# Nanobody design against a C-type lysozyme inhibitor domain protein

The target was a C-type lysozyme inhibitor domain-containing protein from Rhodobacterales.

Target sequence: MCRLILTLIFLTTPLGATPVDGVYDGFDCTAPVSDQRVMIQGDQLIYYESSCRLTDPQTVEGWEGATLYWANCRGEGQDWRERTLLMTRMGGDLIVIGDGWAERYAPCLNQQQGAD

Starting nanobody, numbered sequentially along the chain: EVQLVESGGGLVQPGGSLRLSCAASGFPVSTYFMAWFRQAPGKEREGVSGINSGDGYTYYADSVKGRFTISSDNAKNTVYLQMNSLRPEDTAVYYCARPRHRYVIDLEPNNFRYWGKGTLVTVSS

All structures and binding outcomes here were computed, not measured.

## 1. Y103→W

Y103→W, in the nanobody's CDR3, was predicted to be harmful. The tyrosine had packed against target strand residue A102 and shared a backbone hydrogen bond with it. The variant could not be placed reliably on the target, perhaps because the larger indole fitted poorly beside the strand.

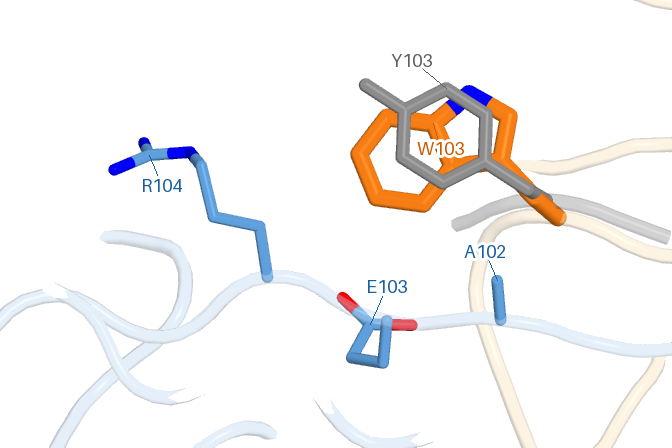
Y103→W beside target A102, E103 and R104, with the old side chain gray, the new one orange and target residues blue. Only one of the repeated predictions is pictured each time, with dashes for its possible hydrogen bonds; the text goes by what most predictions agree on, which may be fewer bonds.

## 2. R102→K

The CDR3 mutation R102→K was also predicted to be harmful. Arginine had hydrogen-bonded to the backbone of target G26 and held target E103 through a salt bridge and a backbone hydrogen bond, despite lying near the target's positive R104. Lysine gave no dependable binding model, so preserving charge was apparently not enough.

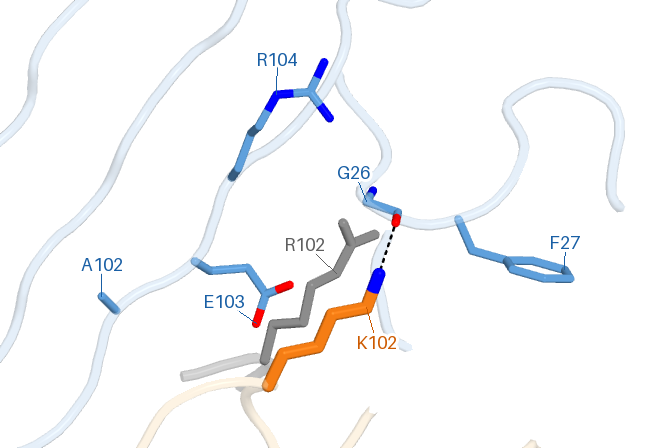
R102→K near target G26, F27, E103 and R104.

## 3. R100→K + R102→H + I105→P

Together, R100→K + R102→H + I105→P were predicted to be harmful, and the complex became uncertain. Besides position 102, they altered R100, whose backbone had bonded to target Q36, and I105, which had paired backbones with target G100. Proline lacks an amide hydrogen and can disrupt such pairing, but its effect was not isolated.

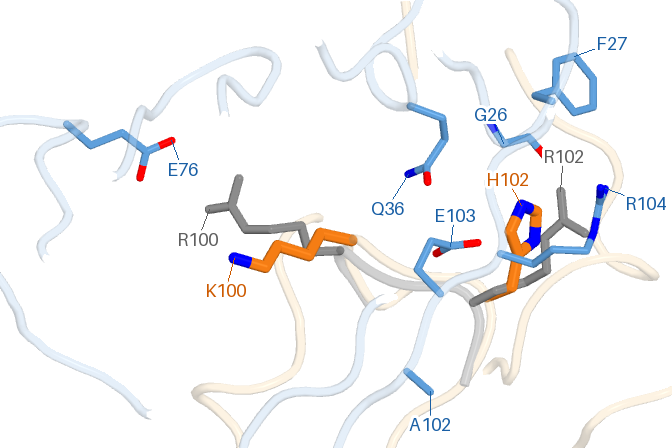
R100→K and R102→H, laid onto the earlier design's pose, near target G26, F27, Q36 and E103.

## 4. N111→L

N111→L in CDR3 was predicted to be helpful and became the running best. Both side chains only grazed target D99, G100 and W101, although binder R102 gained packing against target F27. Leucine may have suited the largely nonpolar G100–W101 surface, but the contacts offered little explanation.

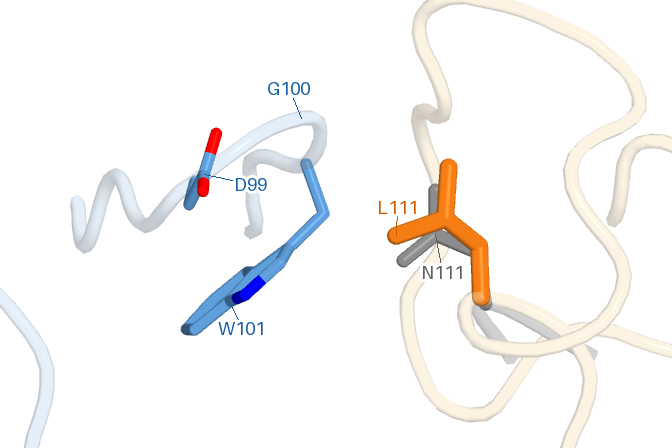
N111→L near target D99, G100 and W101.

## 5. P99→A + N110→R + R113→S + Y114→R

The CDR3 combination P99→A + N110→R + R113→S + Y114→R was predicted to be helpful and was carried forward. Position 110, previously without a lasting contact, now formed a salt bridge with target D99 and a hydrogen bond to its backbone. Position 99 stayed clear of the target, and R114 merely brushed target D35, Y48 and E49.

S113 gave up arginine's salt bridge to target E76. Binder Y32 lost contacts with target F27 and Q36, and binder R100 lost its bond to Q36. The new charge pair plausibly outweighed these losses, though credit belonged to the whole set.

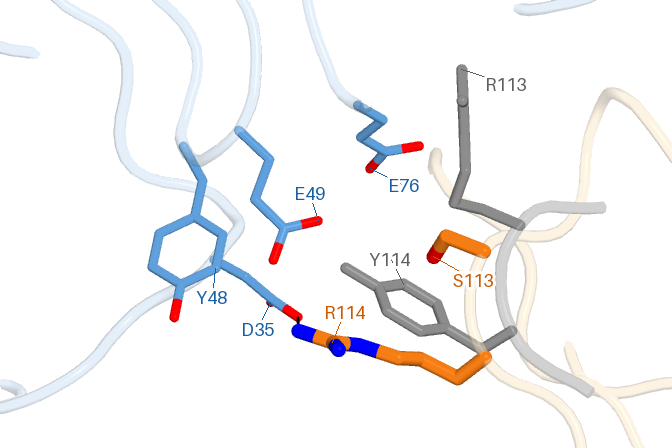
R113→S and Y114→R near target D35, Y48, E49 and E76.

## 6. Y32→W + R102→Y + Y103→L + L111→K

Y32→W + R102→Y + Y103→L + L111→K was predicted to be very harmful, leaving no trustworthy complex. In CDR1, tryptophan removed the hydroxyl of a tyrosine that had hydrogen-bonded to target D35. Positions 102 and 103 had gripped the target's A102–E103 strand, and lysine put a charge where L111 had packed on target G100. No single cause could be identified.

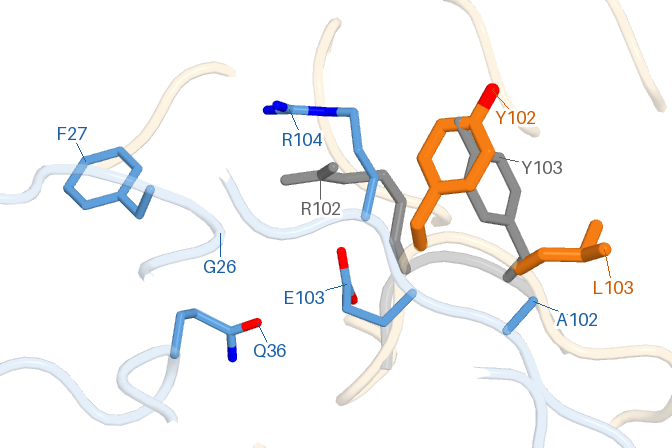
R102→Y and Y103→L near target G26, F27, A102 and E103.

## 7. P28→T + Y103→H + I105→Y

A new running best came from P28→T + Y103→H + I105→Y, which was predicted to be helpful. Position 28 in CDR1 had no stable contact before or after. H103 kept the backbone pairing with target A102 and added packing and hydrogen bonds to target E103, a natural partner for an imidazole. Y105 kept the backbone bond to target G100.

Elsewhere, binder R100 gained a hydrogen bond to target Q78, and binder D106 packed on G100 near the like-charged target D99. Binder R102 lost both its E103 salt bridge and its closeness to target R104. A better fit along the strand was a likely explanation, though the mutations' shares were unresolved.

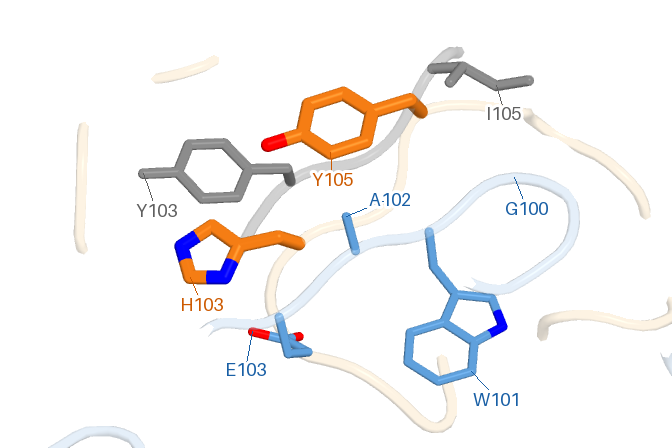
Y103→H and I105→Y along target G100, W101, A102 and E103.

## 8. Y105→S

On its own, Y105→S was predicted to be strongly harmful. Serine retained the backbone pairing with target G100 and even added a hydrogen bond there, while binder R102 regained its salt bridge to target E103. However, binder H103 lost its hydrogen bonds to E103, and binder R100 lost target Q78. The tyrosine may have helped position the rest of CDR3.

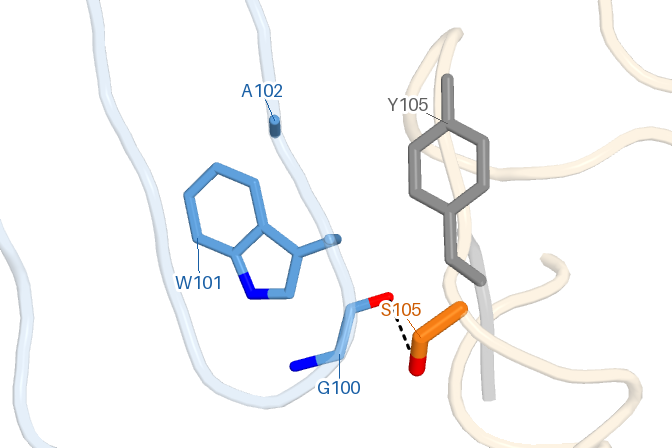
Y105→S beside target G100, W101 and A102.

## 9. Y105→I + R110→N + L111→N

Restoring three starting residues with Y105→I + R110→N + L111→N was predicted to be very harmful. I105 still paired with target G100, but N110 lost all of arginine's hold on target D99. N111 traded packing on G100 for a hydrogen bond to the D99 backbone, and binder D106 also stopped packing on G100. That neutral bond apparently could not offset the combined losses.

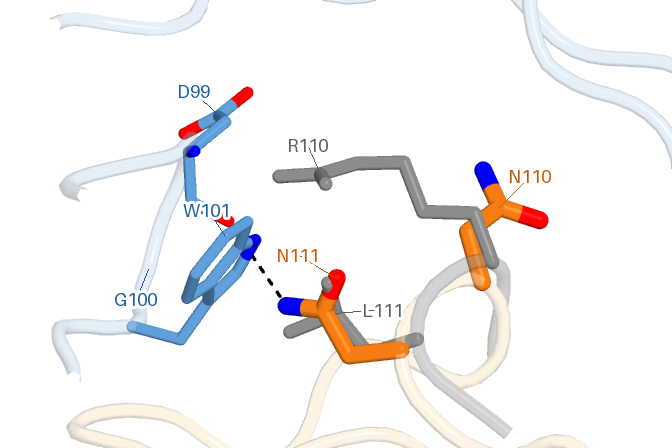
R110→N and L111→N near target D99, G100 and W101.

## 10. S113→N

S113→N was predicted to be harmless but no improvement, so serine stayed. Serine had by now formed a hydrogen bond with target E76; asparagine bonded to target E49 instead, and binder R114 stopped packing on E76. Either small polar residue seemed able to find a partner among these acidic loops.

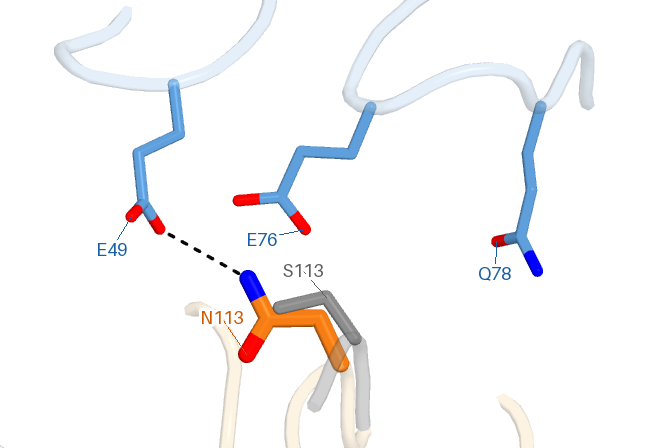
S113→N near target E49, E76 and Q78.

## 11. Y105→L

The outcome predicted for Y105→L was severely harmful. Leucine preserved the backbone bond and packed on target G100 and W101, yet binder D106, R110 and R114 lost packing on target G100, D99 and E76, respectively. Extra hydrophobic contact at one position seemingly came at the expense of the wider loop's fit.

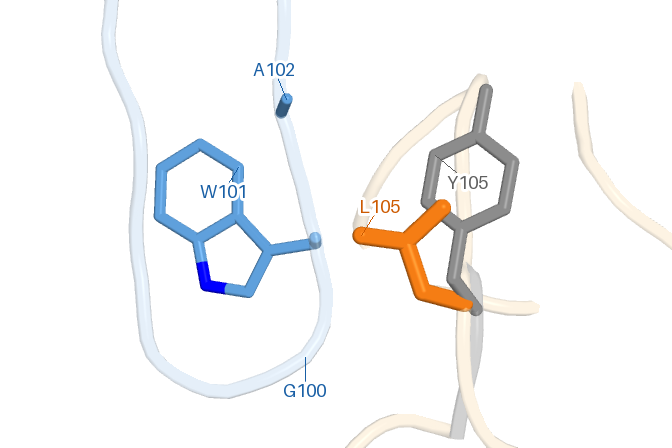
Y105→L beside target G100, W101 and A102.

## 12. R102→Y

Made alone, R102→Y was predicted to be helpful and entered the running best. Tyrosine gave up the hydrogen bond to target G26, kept the backbone bond to target E103 and packed against target F27. Arginine's salt bridge had already gone, so exchanging its charge for an aromatic contact probably cost little. The same mutation had appeared in the very harmful variant 6, showing how a group's outcome can mislead about one member.

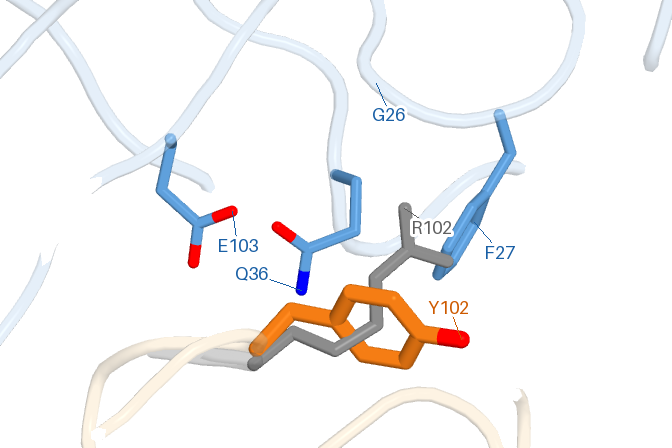
R102→Y near target G26, F27, Q36 and E103.

## 13. T31→K + R98→N + R110→L + L111→F

T31→K + R98→N + R110→L + L111→F was predicted to be highly harmful, with no reliable placement. T31 in CDR1 had packed on target F27 and bonded through its backbone to target Q36, while L111 had rested on target G100. R98 and R110 had formed salt bridges with target E49 and D99. Removing those charges from an acidic surface was a plausible cause, although the bulkier residues at 31 and 111 could also have contributed.

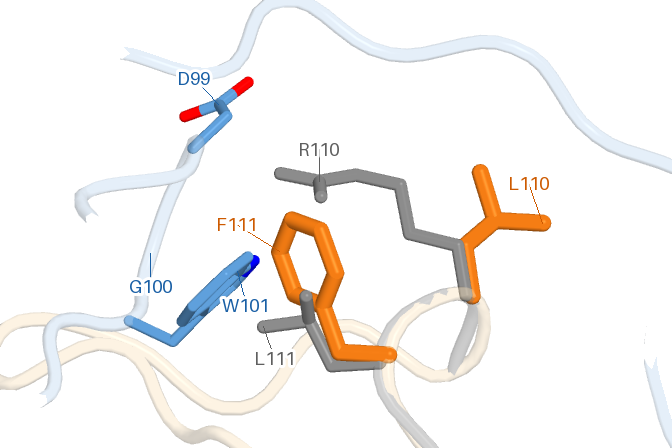
R110→L and L111→F, laid onto the earlier design's pose, near target D99, G100 and W101.

## 14. Y105→D

Y105→D was predicted to be very harmful. Aspartate matched tyrosine's backbone bond and packing at target G100, but binder D106 lost its G100 packing and binder Y32 its hydrogen bond to target D35. Negative charge near target D99 may have hurt, but neutral serine and leucine had also fared badly, pointing to loss of the tyrosine itself.

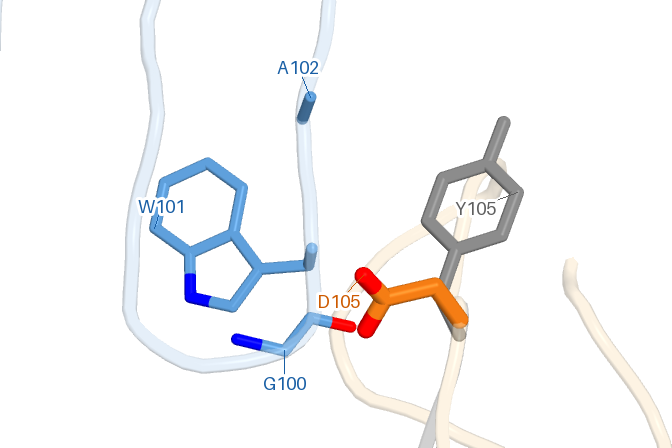
Y105→D beside target G100, W101 and A102.

## 15. D106→L

In CDR3, D106→L was predicted to be harmless, without displacing the running best. Leucine still packed on target G100 and removed the like-charge pairing with target D99, but binder R110 lost its hydrogen bond to the D99 backbone. The gain and loss may have cancelled.

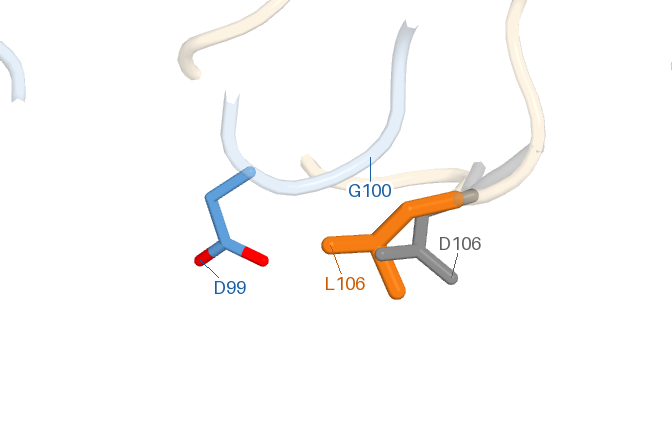
D106→L near target D99 and G100.

## 16. R98→Y + Y105→H + R114→N

The set R98→Y + Y105→H + R114→N was predicted to be strongly harmful, and its position on the target was uncertain. R98 had formed a salt bridge with target E49, and R114 with both E49 and E76. Neutral replacements could not supply that attraction, but the simultaneous loss of Y105 at target G100 prevented assigning blame.

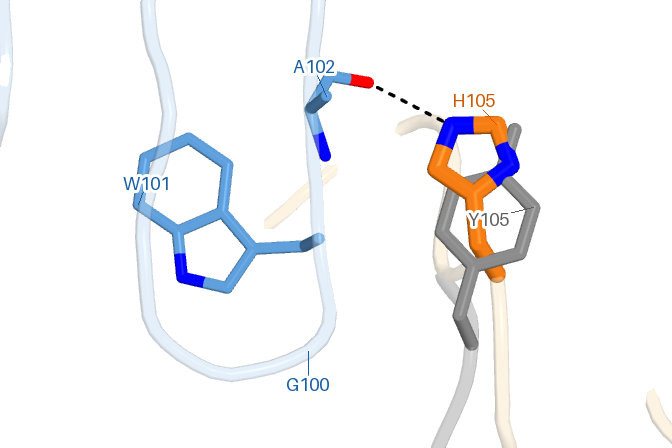
Y105→H beside target G100, W101 and A102.

## 17. H101→L

H101→L in CDR3 was predicted to be very harmful. Histidine had packed against target Y47 and W101, and leucine yielded no convincing complex. This aromatic site may have needed a flat ring or histidine's polar nitrogens, neither of which leucine offered.

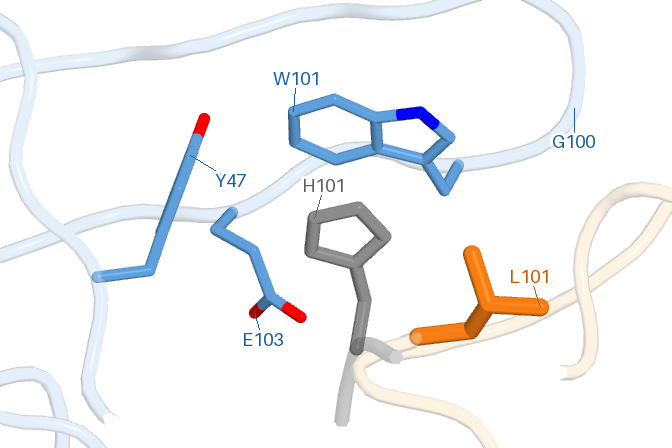
H101→L, laid onto the earlier design's pose, near target Y47 and W101.

## The best design and what the target favored

Variant 12 was the best overall, with a confidently modelled interface and far better predicted binding than the start. It carried P28→T + P99→A + R102→Y + Y103→H + I105→Y + N110→R + N111→L + R113→S + Y114→R.

Final sequence: EVQLVESGGGLVQPGGSLRLSCAASGFTVSTYFMAWFRQAPGKEREGVSGINSGDGYTYYADSVKGRFTISSDNAKNTVYLQMNSLRPEDTAVYYCARARHYHVYDLEPRLFSRWGKGTLVTVSS

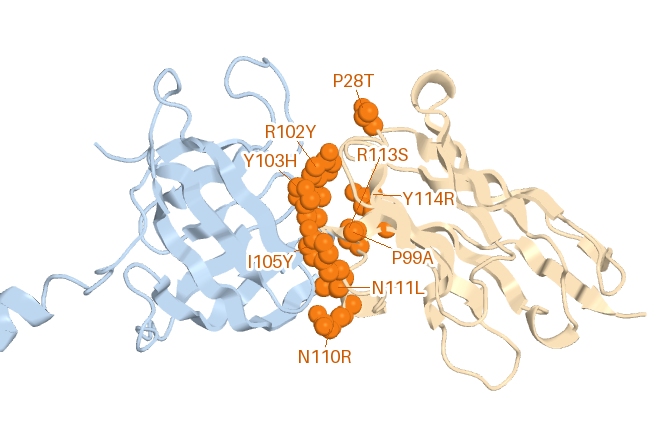
The whole final complex, with the target pale blue, the binder pale orange and side chains that differ from the start as orange spheres.

The predictions favored a CDR3 running along target G100–E103, with binder positions 103 and 105 pairing backbones with A102 and G100. Rings were preferred here: binder H101 against target Y47 and W101, Y102 against target F27, H103 bonding to target E103, and tyrosine at 105. Binder L111 added nonpolar packing on target G100.

Around this core, the best models placed arginines against acidic loops: binder R110 at target D99, R98 at target E49, and R114 at E49 and E76. These arginines were only ever changed in groups, so their individual worth remained uncertain. Binder R100 reached target Q78 and W80, while T31 and Y32 in CDR1 met target F27, Q36 and D35. Binder positions 106 and 113 each tolerated a substitution.

The predictions argued against leucine at binder position 101, lysine at 102, tryptophan at 103, and serine, leucine or aspartate at 105. They also disfavored combinations that removed the arginines facing the acidic loops, and local gains in contact that loosened the rest of CDR3.